Target, a bacterial DUF1508 domain-containing protein: MAGKFEIYKDKAGEFRFRLKASNGQSILASEGYKAKSGCTNGIASVRKNAPDDARYERKTTESGKFRFNLKSGNHQIIGTSESYESESARDNGIESVKKNAPDALINDTTD

Starting binder, a 122-residue nanobody: QVQLQESGGGLVQPGGSLRLSCAASGFTLDDYLMNWVRQAPGEGREWVSSIEARSGRTYYDDSVKGRFTIARDNVKNTLYLLMDSLKSDDTAVYYCTTQIENLEEFGITRVWGQGTQVTVSS

This is the structural model for those sequences.
């Protein structure tokens, strides 16, 4: 089933979104935005860019774990992953974003 | 402490030139995608230009291409925006900004400077 975007306020009072898979796991997290419109624009950007493998930046952390960033056309990070223990787990995370993001509905917890 | 501080804004006539500076502290500019963004009164933020980590490949919004030049000095850890052929439409507060992943948390932090005002007026 499709995942969901969740909009929430962080501790500093800024708006953030996360993409959650159908099992409730958070698979992508945004930066903080001062206005909710930043979140809705960021979510639209994630939906548009998620199917395109060229938008994913694959990274190895300093501790040797694996992660990825999803980027927009102007190279900004629109979402970042958690750290994974292997490349295959990271690559499965990428496939989960591709699968869940295009049709995911928004759960705005700040309303 | 990660900080960005812009300077070099001012009042200029149409056709004039300015050089904006963005001094970075607490991190190495060369390791991050660095950006200039501007905001006119009553408007949303508008991306202007970026320079890639390490490679230094540059990108420009079509409205400034050919007139603005982004550059960095890795020795001074300073980002620049050289603005030529300024128009009234370029009037805005100019910010430098970057994104830093939080490796200990699941998230991204965007770092902003305080901004510097550019006013193009006849």
């Amino acid at each position: 089933m499709a995942g969901k975007f969740e909009i929430y306020k962080d501790k500093a009072g800024e708006f953030r979104f996360r993409l959650k898979a159908s099992n409730g796991q958070s698979i992508l997290a945004s930066e903080g935005y001062k206005a909710k419109s930043g979140c809705t624009n960021g979510i639209a950007s994630v939906r548009k860019n998620a199917p395109d493998d060229a938008r994913y930046e694959r990274k190895t952390t300093e501790s040797g774990k694996f992660r990825f960033n999803l980027k927009s056309g102007n190279h900004q990070i629109i979402g970042t992953s958690e750290s994974y223990e292997s490349e295959s787990a990271r690559d499965n995370g990428i496939e989960s974003v591709k699968k869940n993001a295009p049709d995911a509905l928004i759960n705005d917890t700040t309303d | 402490q990660v900080q960005l501080q812009e300077s070099g804004g001012g009042l200029v006539q149409p056709g004039g030139s300015l050089r904006l500076s963005c001094a970075a502290s607490g991190f190495t500019l060369d390791d991050y995608l660095m950006n200039w963004v501007r905001q006119a009164p009553g408007e949303g933020r508008e991306w202007v230009s970026s320079i890639e980590a390490r490679s230094g490949r540059t990108y420009y919004d079509d409205s400034v291409k050919g007139r603005f030049t982004i550059a960095r000095d890795n020795v001074k850890n300073t980002l620049y925006l050289l603005m030529d052929s300024l128009k009234s439409d370029d009037t805005a507060v100019y910010y430098c900004t970057t994104q830093i992943e939080n490796l200990e948390e699941f998230g991204i932090t965007r770092v902003w400077g305080q901004g510097t005002q550019v006013t193009v007026s006849s």

The site spanned strands and loops of the target, including basic Arg16, Lys59 and Arg67, acidic Glu31, polar His75 and Gln76, and nonpolar Ile27, Leu28, Ala29 and Ile77. The nanobody engaged it mainly through CDR3. Numbering is sequential along each chain and follows no antibody scheme. All structures and binding outcomes here were computed, not measured.

The first variant put leucine in place of Tyr59 in CDR2 and tryptophan in place of Leu103 in CDR3. The old residues touched target His75 and Arg67, respectively. Predicted binding was flat. Leu59 kept its contact, and the larger Trp103 also reached target Thr61, to no evident benefit. The start remained the best design so far.

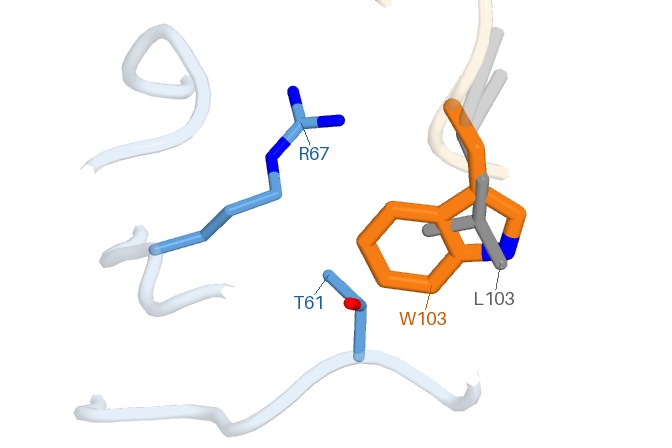
Tryptophan in place of Leu103 near target Thr61 and Arg67, with the old side chain gray, the new orange and target residues blue. Here and below, any dashes link polar atoms that lie close in one sampled model; the text counts only contacts that most of the models share.

Next, in CDR2, came arginine in place of Ser50 and tyrosine in place of Glu52, which had grazed target Gln76 and His75, respectively. Grafting these on loosened the modelled grip. No reliable pose emerged, so contacts could not explain the loss.

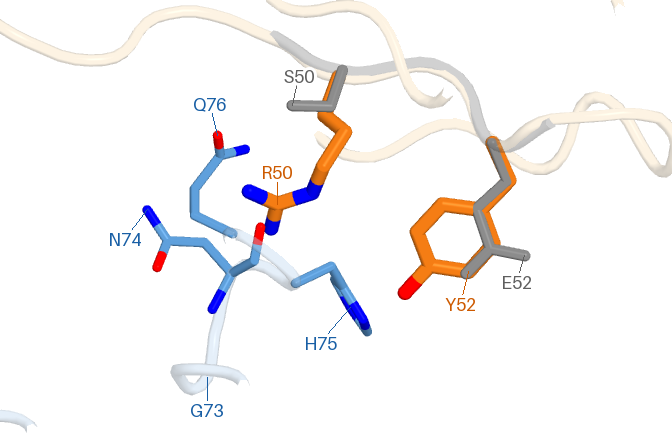
Arginine and tyrosine in place of Ser50 and Glu52, laid onto the earlier pose near target Asn74, His75 and Gln76.

Another variant had arginine in place of Phe106 and asparagine in place of Ile108, both in CDR3. Phe106 had covered target Arg18, Ser26 through Ala29, Ser81 and Glu82, while Ile108 lay against target Glu31, Ile77, Gly79 and Thr80. The computed verdict was neutral. Arg106 hydrogen-bonded to target Ser26, Asn108's backbone to target Gly32, and binder Thr109 to target Arg16, perhaps offsetting the lost packing.

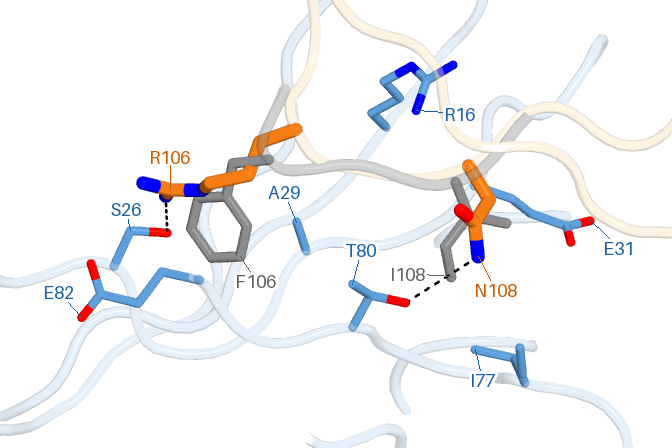
Arginine and asparagine in place of Phe106 and Ile108, near target Arg16, Ser26, Glu31 and Glu82.

Arginine then went in place of Gly107, a CDR3 residue that had brushed target Arg16, Ala29, Ser30 and Thr80. For predicted binding, this was highly beneficial. Arg107 formed a salt bridge with target Asp10, which plausibly outweighed repulsion from nearby target Arg16. This became the best design so far.

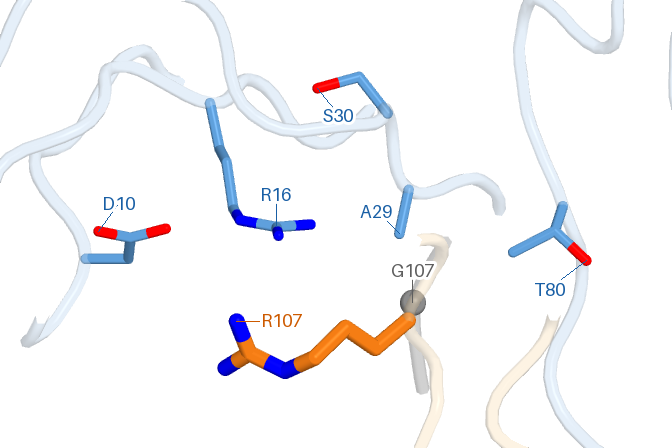
Arginine in place of Gly107, near target Asp10 and Arg16.

On that background came valine in place of Leu103, beside target Arg67, and arginine in place of Phe106, over the patch around target Leu28. Incorporating both reduced expected affinity. Val103 met target Lys59 and Thr61, but Arg106 left the patch for target Arg67 and Glu82. Binder Arg107 lost its salt bridge and Ile108 its backbone hydrogen bond to target Arg16, suggesting a shifted loop.

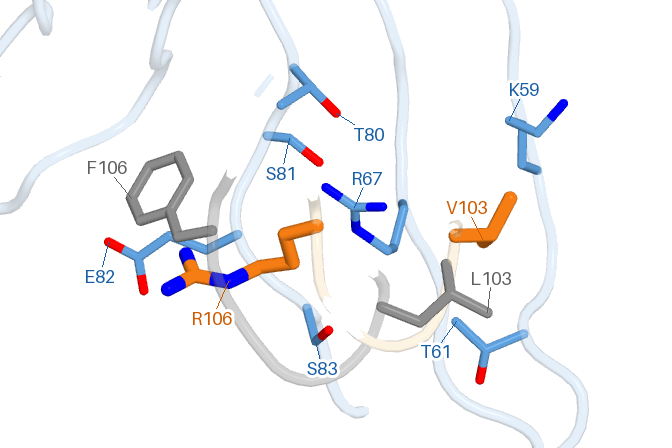
Valine and arginine in place of Leu103 and Phe106, near target Lys59, Thr61, Arg67 and Glu82.

Arginine in place of Phe106, on that same patch, was next paired with tryptophan in place of Arg107, the partner of target Asp10. In this variant, the modelled hold was far weaker. Arg106 again lay off the patch, and Trp107 rested against target Arg16. Losing both nonpolar packing and a charge pair probably accounted for the drop.

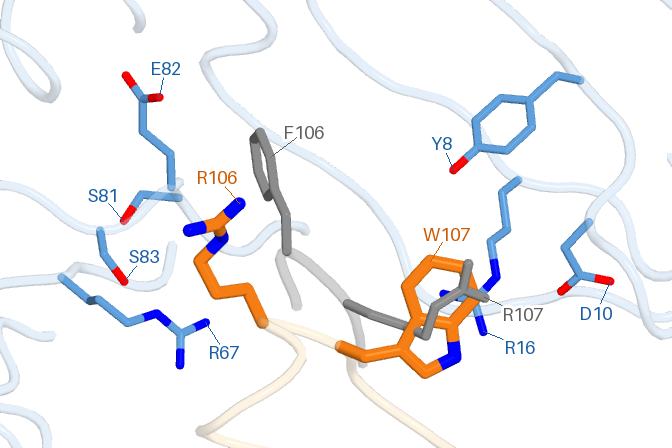
Arginine and tryptophan in place of Phe106 and Arg107, near target Asp10, Arg16, Arg67 and Glu82.

CDR3 then received tyrosine in place of Asn102, which had no steady target contact, and glutamine in place of Leu103, which touched target Arg67. Predicted binding went up. Tyr102 found no lasting partner, while Gln103 kept target Arg67, added Thr61 and hydrogen-bonded to the Glu62 backbone. Its amide may have suited these polar surroundings, though neither substitution was tested alone. Both were carried forward, although binder Arg107 lost its salt bridge.

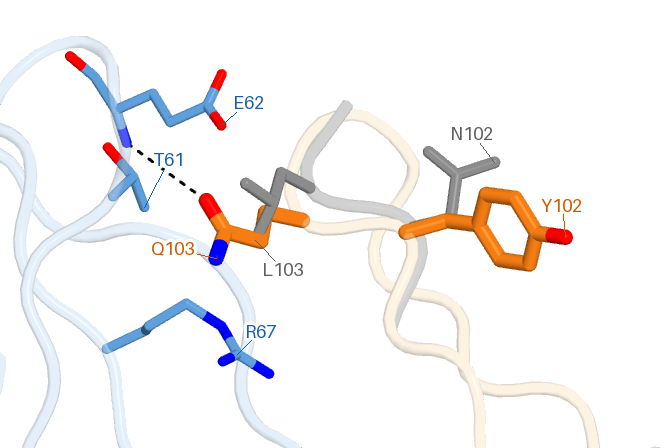
Tyrosine and glutamine in place of Asn102 and Leu103, with target Thr61, Glu62 and Arg67.

Asparagine in place of Tyr59, beside target His75, came with aspartate in place of Glu101. That CDR3 glutamate had formed salt bridges with target Lys59 and Arg67, hydrogen-bonded to Asn69 and touched Ile77. Adding the pair to the best design so far greatly loosened its computed grip. Asp101 kept only target Lys59 and Asn69, probably because it was one carbon shorter, and Asn59 scarcely reached target His75.

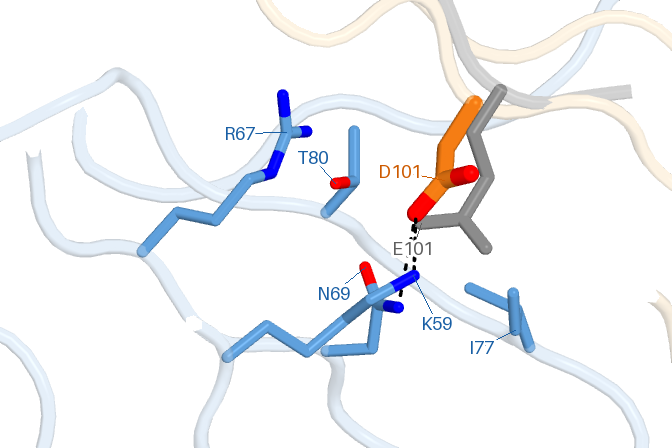
Aspartate in place of Glu101, near target Lys59, Arg67, Asn69 and Ile77.

Aspartate in place of Tyr59, at target His75, was combined with lysine in place of Arg110, a CDR3 residue that paired with target Glu31 and hydrogen-bonded to Gln76. The predicted verdict was strongly unfavorable. Asp59 gained a hydrogen bond to target His75, but Lys110 merely leaned on target Glu31. Positive charge alone apparently could not replace arginine's branched array of hydrogen-bond donors, though Asp59 may have contributed.

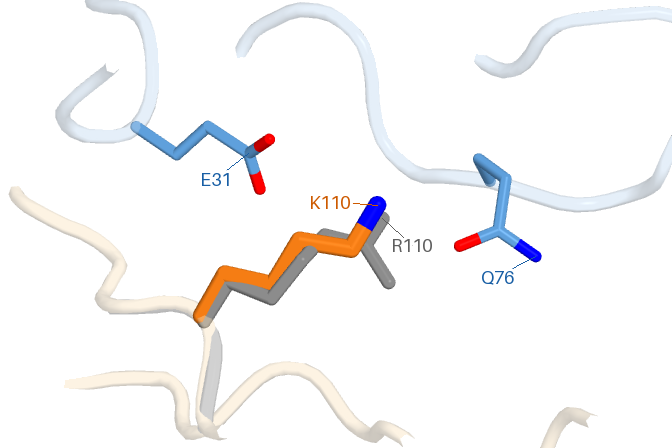
Lysine in place of Arg110, near target Glu31 and Gln76.

The following variant put lysine in place of Glu104, a CDR3 residue without a stable target partner, and leucine in place of Arg110, the link to target Glu31 and Gln76. For modelled binding, this was severely detrimental. The pose was too uncertain to interpret, but leucine's inability to make either polar link was a plausible cause.

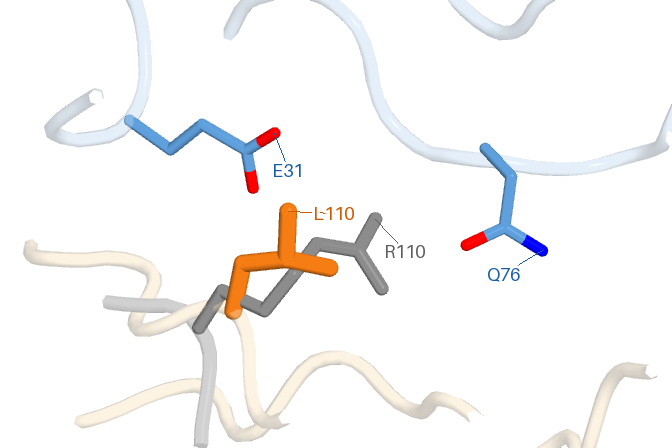
Leucine in place of Arg110, with target Glu31 and Gln76.

Asparagines went in place of Leu33 in CDR1 and Tyr59 in CDR2, both of which touched target His75. Incorporating them left expected affinity about the same. Asn33 only skimmed target Lys71, while Asn59 touched and hydrogen-bonded to target His75. This tolerance suggested that Asp101 had driven the earlier loss involving Asn59.

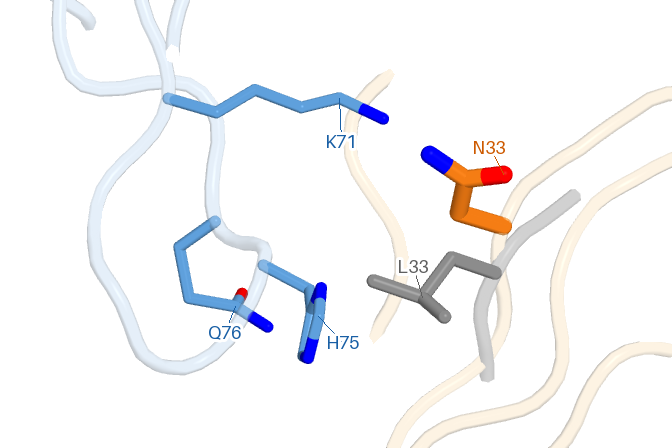
Asparagine in place of Leu33, near target Lys71, His75 and Gln76.

Serine in place of Asn35, a CDR1 residue hydrogen-bonded to target Gln76, accompanied glycine in place of Arg107, which by then rested against target Arg16. Here the predicted hold was much weaker. Ser35 kept the hydrogen bond, Gly107 only grazed target Thr80, and binder Gln103 lost target Arg67. Arg107 therefore seemed valuable even without its salt bridge, perhaps through packing or by restraining the loop.

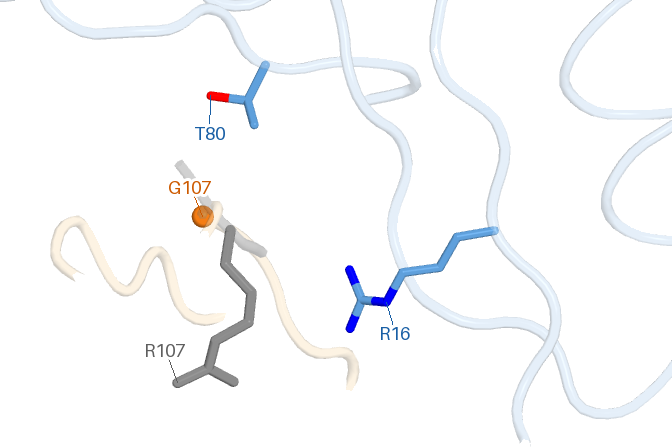
Glycine in place of Arg107, near target Arg16 and Thr80.

Histidine in place of Tyr59, against target His75, was tested alone. The computed call was essentially no change in binding. His59 kept the contact and added a hydrogen bond, which may have done little more than replace one to water.

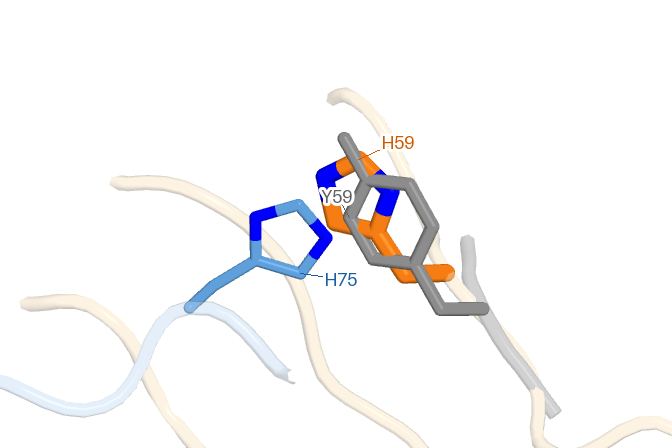
Histidine in place of Tyr59, beside target His75.

Tyrosine in place of Asn35, the partner of target Gln76, came with leucine in place of Gln99, a CDR3 residue hydrogen-bonded to target Glu31 and the Ile77 backbone. Grafting these on sharply loosened the predicted grip. No dependable pose resulted, leaving crowding by tyrosine and loss of glutamine's hydrogen bonds as conjectures.

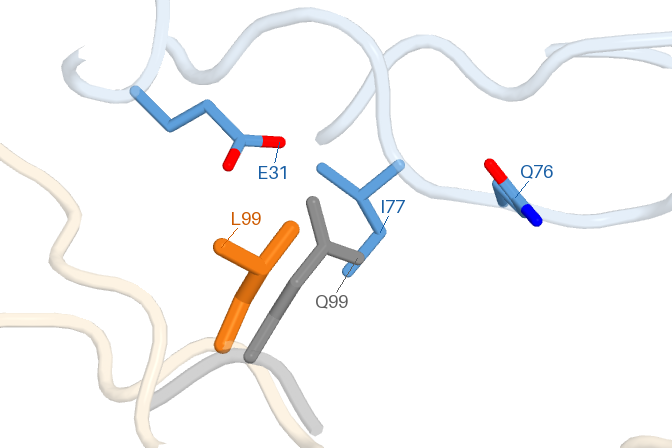
Leucine in place of Gln99, with target Glu31, Gln76 and Ile77.

Threonine in place of Asn35, at target Gln76, was joined by methionine in place of Phe106, on the patch around target Leu28. The modelled verdict was favorable. Thr35 kept the hydrogen bond and added packing against target Gln76, while Met106 covered target Ser26 through Ala29, Ser81 and Glu82. Threonine's methyl group, methionine's flexible nonpolar chain, or both may have improved the fit. The pair was carried forward.

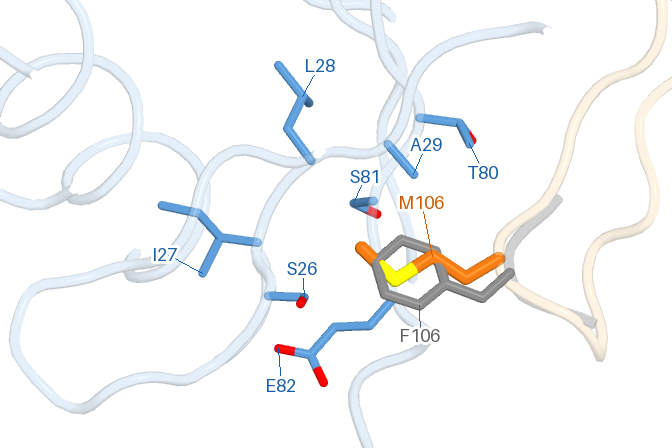
Methionine in place of Phe106, near target Ser26 through Ala29, Ser81 and Glu82.

A further variant had tyrosine in place of Ser50, which brushed target Asn74 and Gln76, and leucine in place of Ile108, which sat among target Ser30, Glu31, Ile77 and Thr80. For predicted binding, this was detrimental. Leu108 kept those contacts, and Tyr50 hydrogen-bonded to the target Asn74 backbone. However, binder Thr35 and Trp47 lost packing, and Glu101 lost its salt bridge to target Arg67, suggesting that the new shapes nudged the interface out of register.

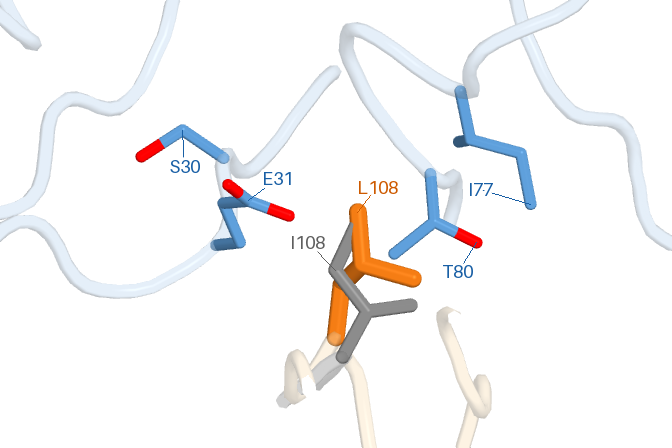
Leucine in place of Ile108, near target Ser30, Glu31, Ile77 and Thr80.

The best design overall carried Thr35, Tyr102, Gln103, Met106 and Arg107, and was predicted to bind far better than the start, with a confidently modelled interface.

Its sequence was: QVQLQESGGGLVQPGGSLRLSCAASGFTLDDYLMTWVRQAPGEGREWVSSIEARSGRTYYDDSVKGRFTIARDNVKNTLYLLMDSLKSDDTAVYYCTTQIEYQEEMRITRVWGQGTQVTVSS

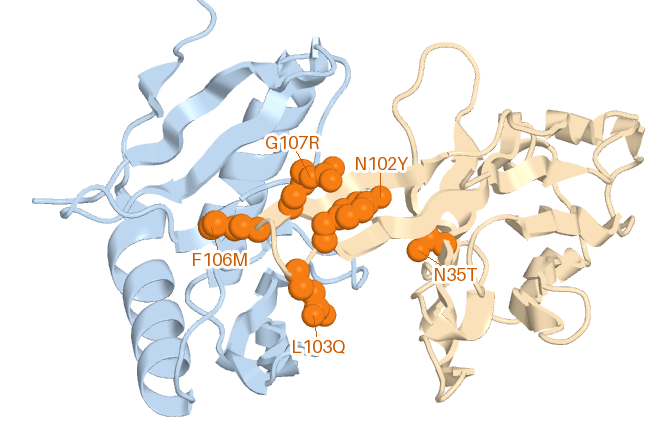
The final complex, with the target pale blue, the binder pale orange and side chains differing from the start as orange spheres.

The predictions favored an interface carried by CDR3. Its polar anchors were glutamine at 99 for target Glu31 and Ile77, glutamate at 101 for target Lys59, Arg67 and Asn69, and arginine at 110 for target Glu31 and Gln76. Arginine at 107 was the only substitution to improve predicted binding when tested alone. Nonpolar methionine at 106 and isoleucine at 108 supplied packing, supported by glutamine at 103 near target Thr61 and Arg67 and a small hydrogen-bonding threonine at 35 against target Gln76. Binder position 59 tolerated several side chains.

On the evidence of paired substitutions, the predictions disfavored shortening binder Glu101, replacing Gln99, Arg107 or Arg110, and adding bulk at 35 or 50. Variants with arginine at 106 were neutral at best, so a nonpolar side chain was the safer choice there.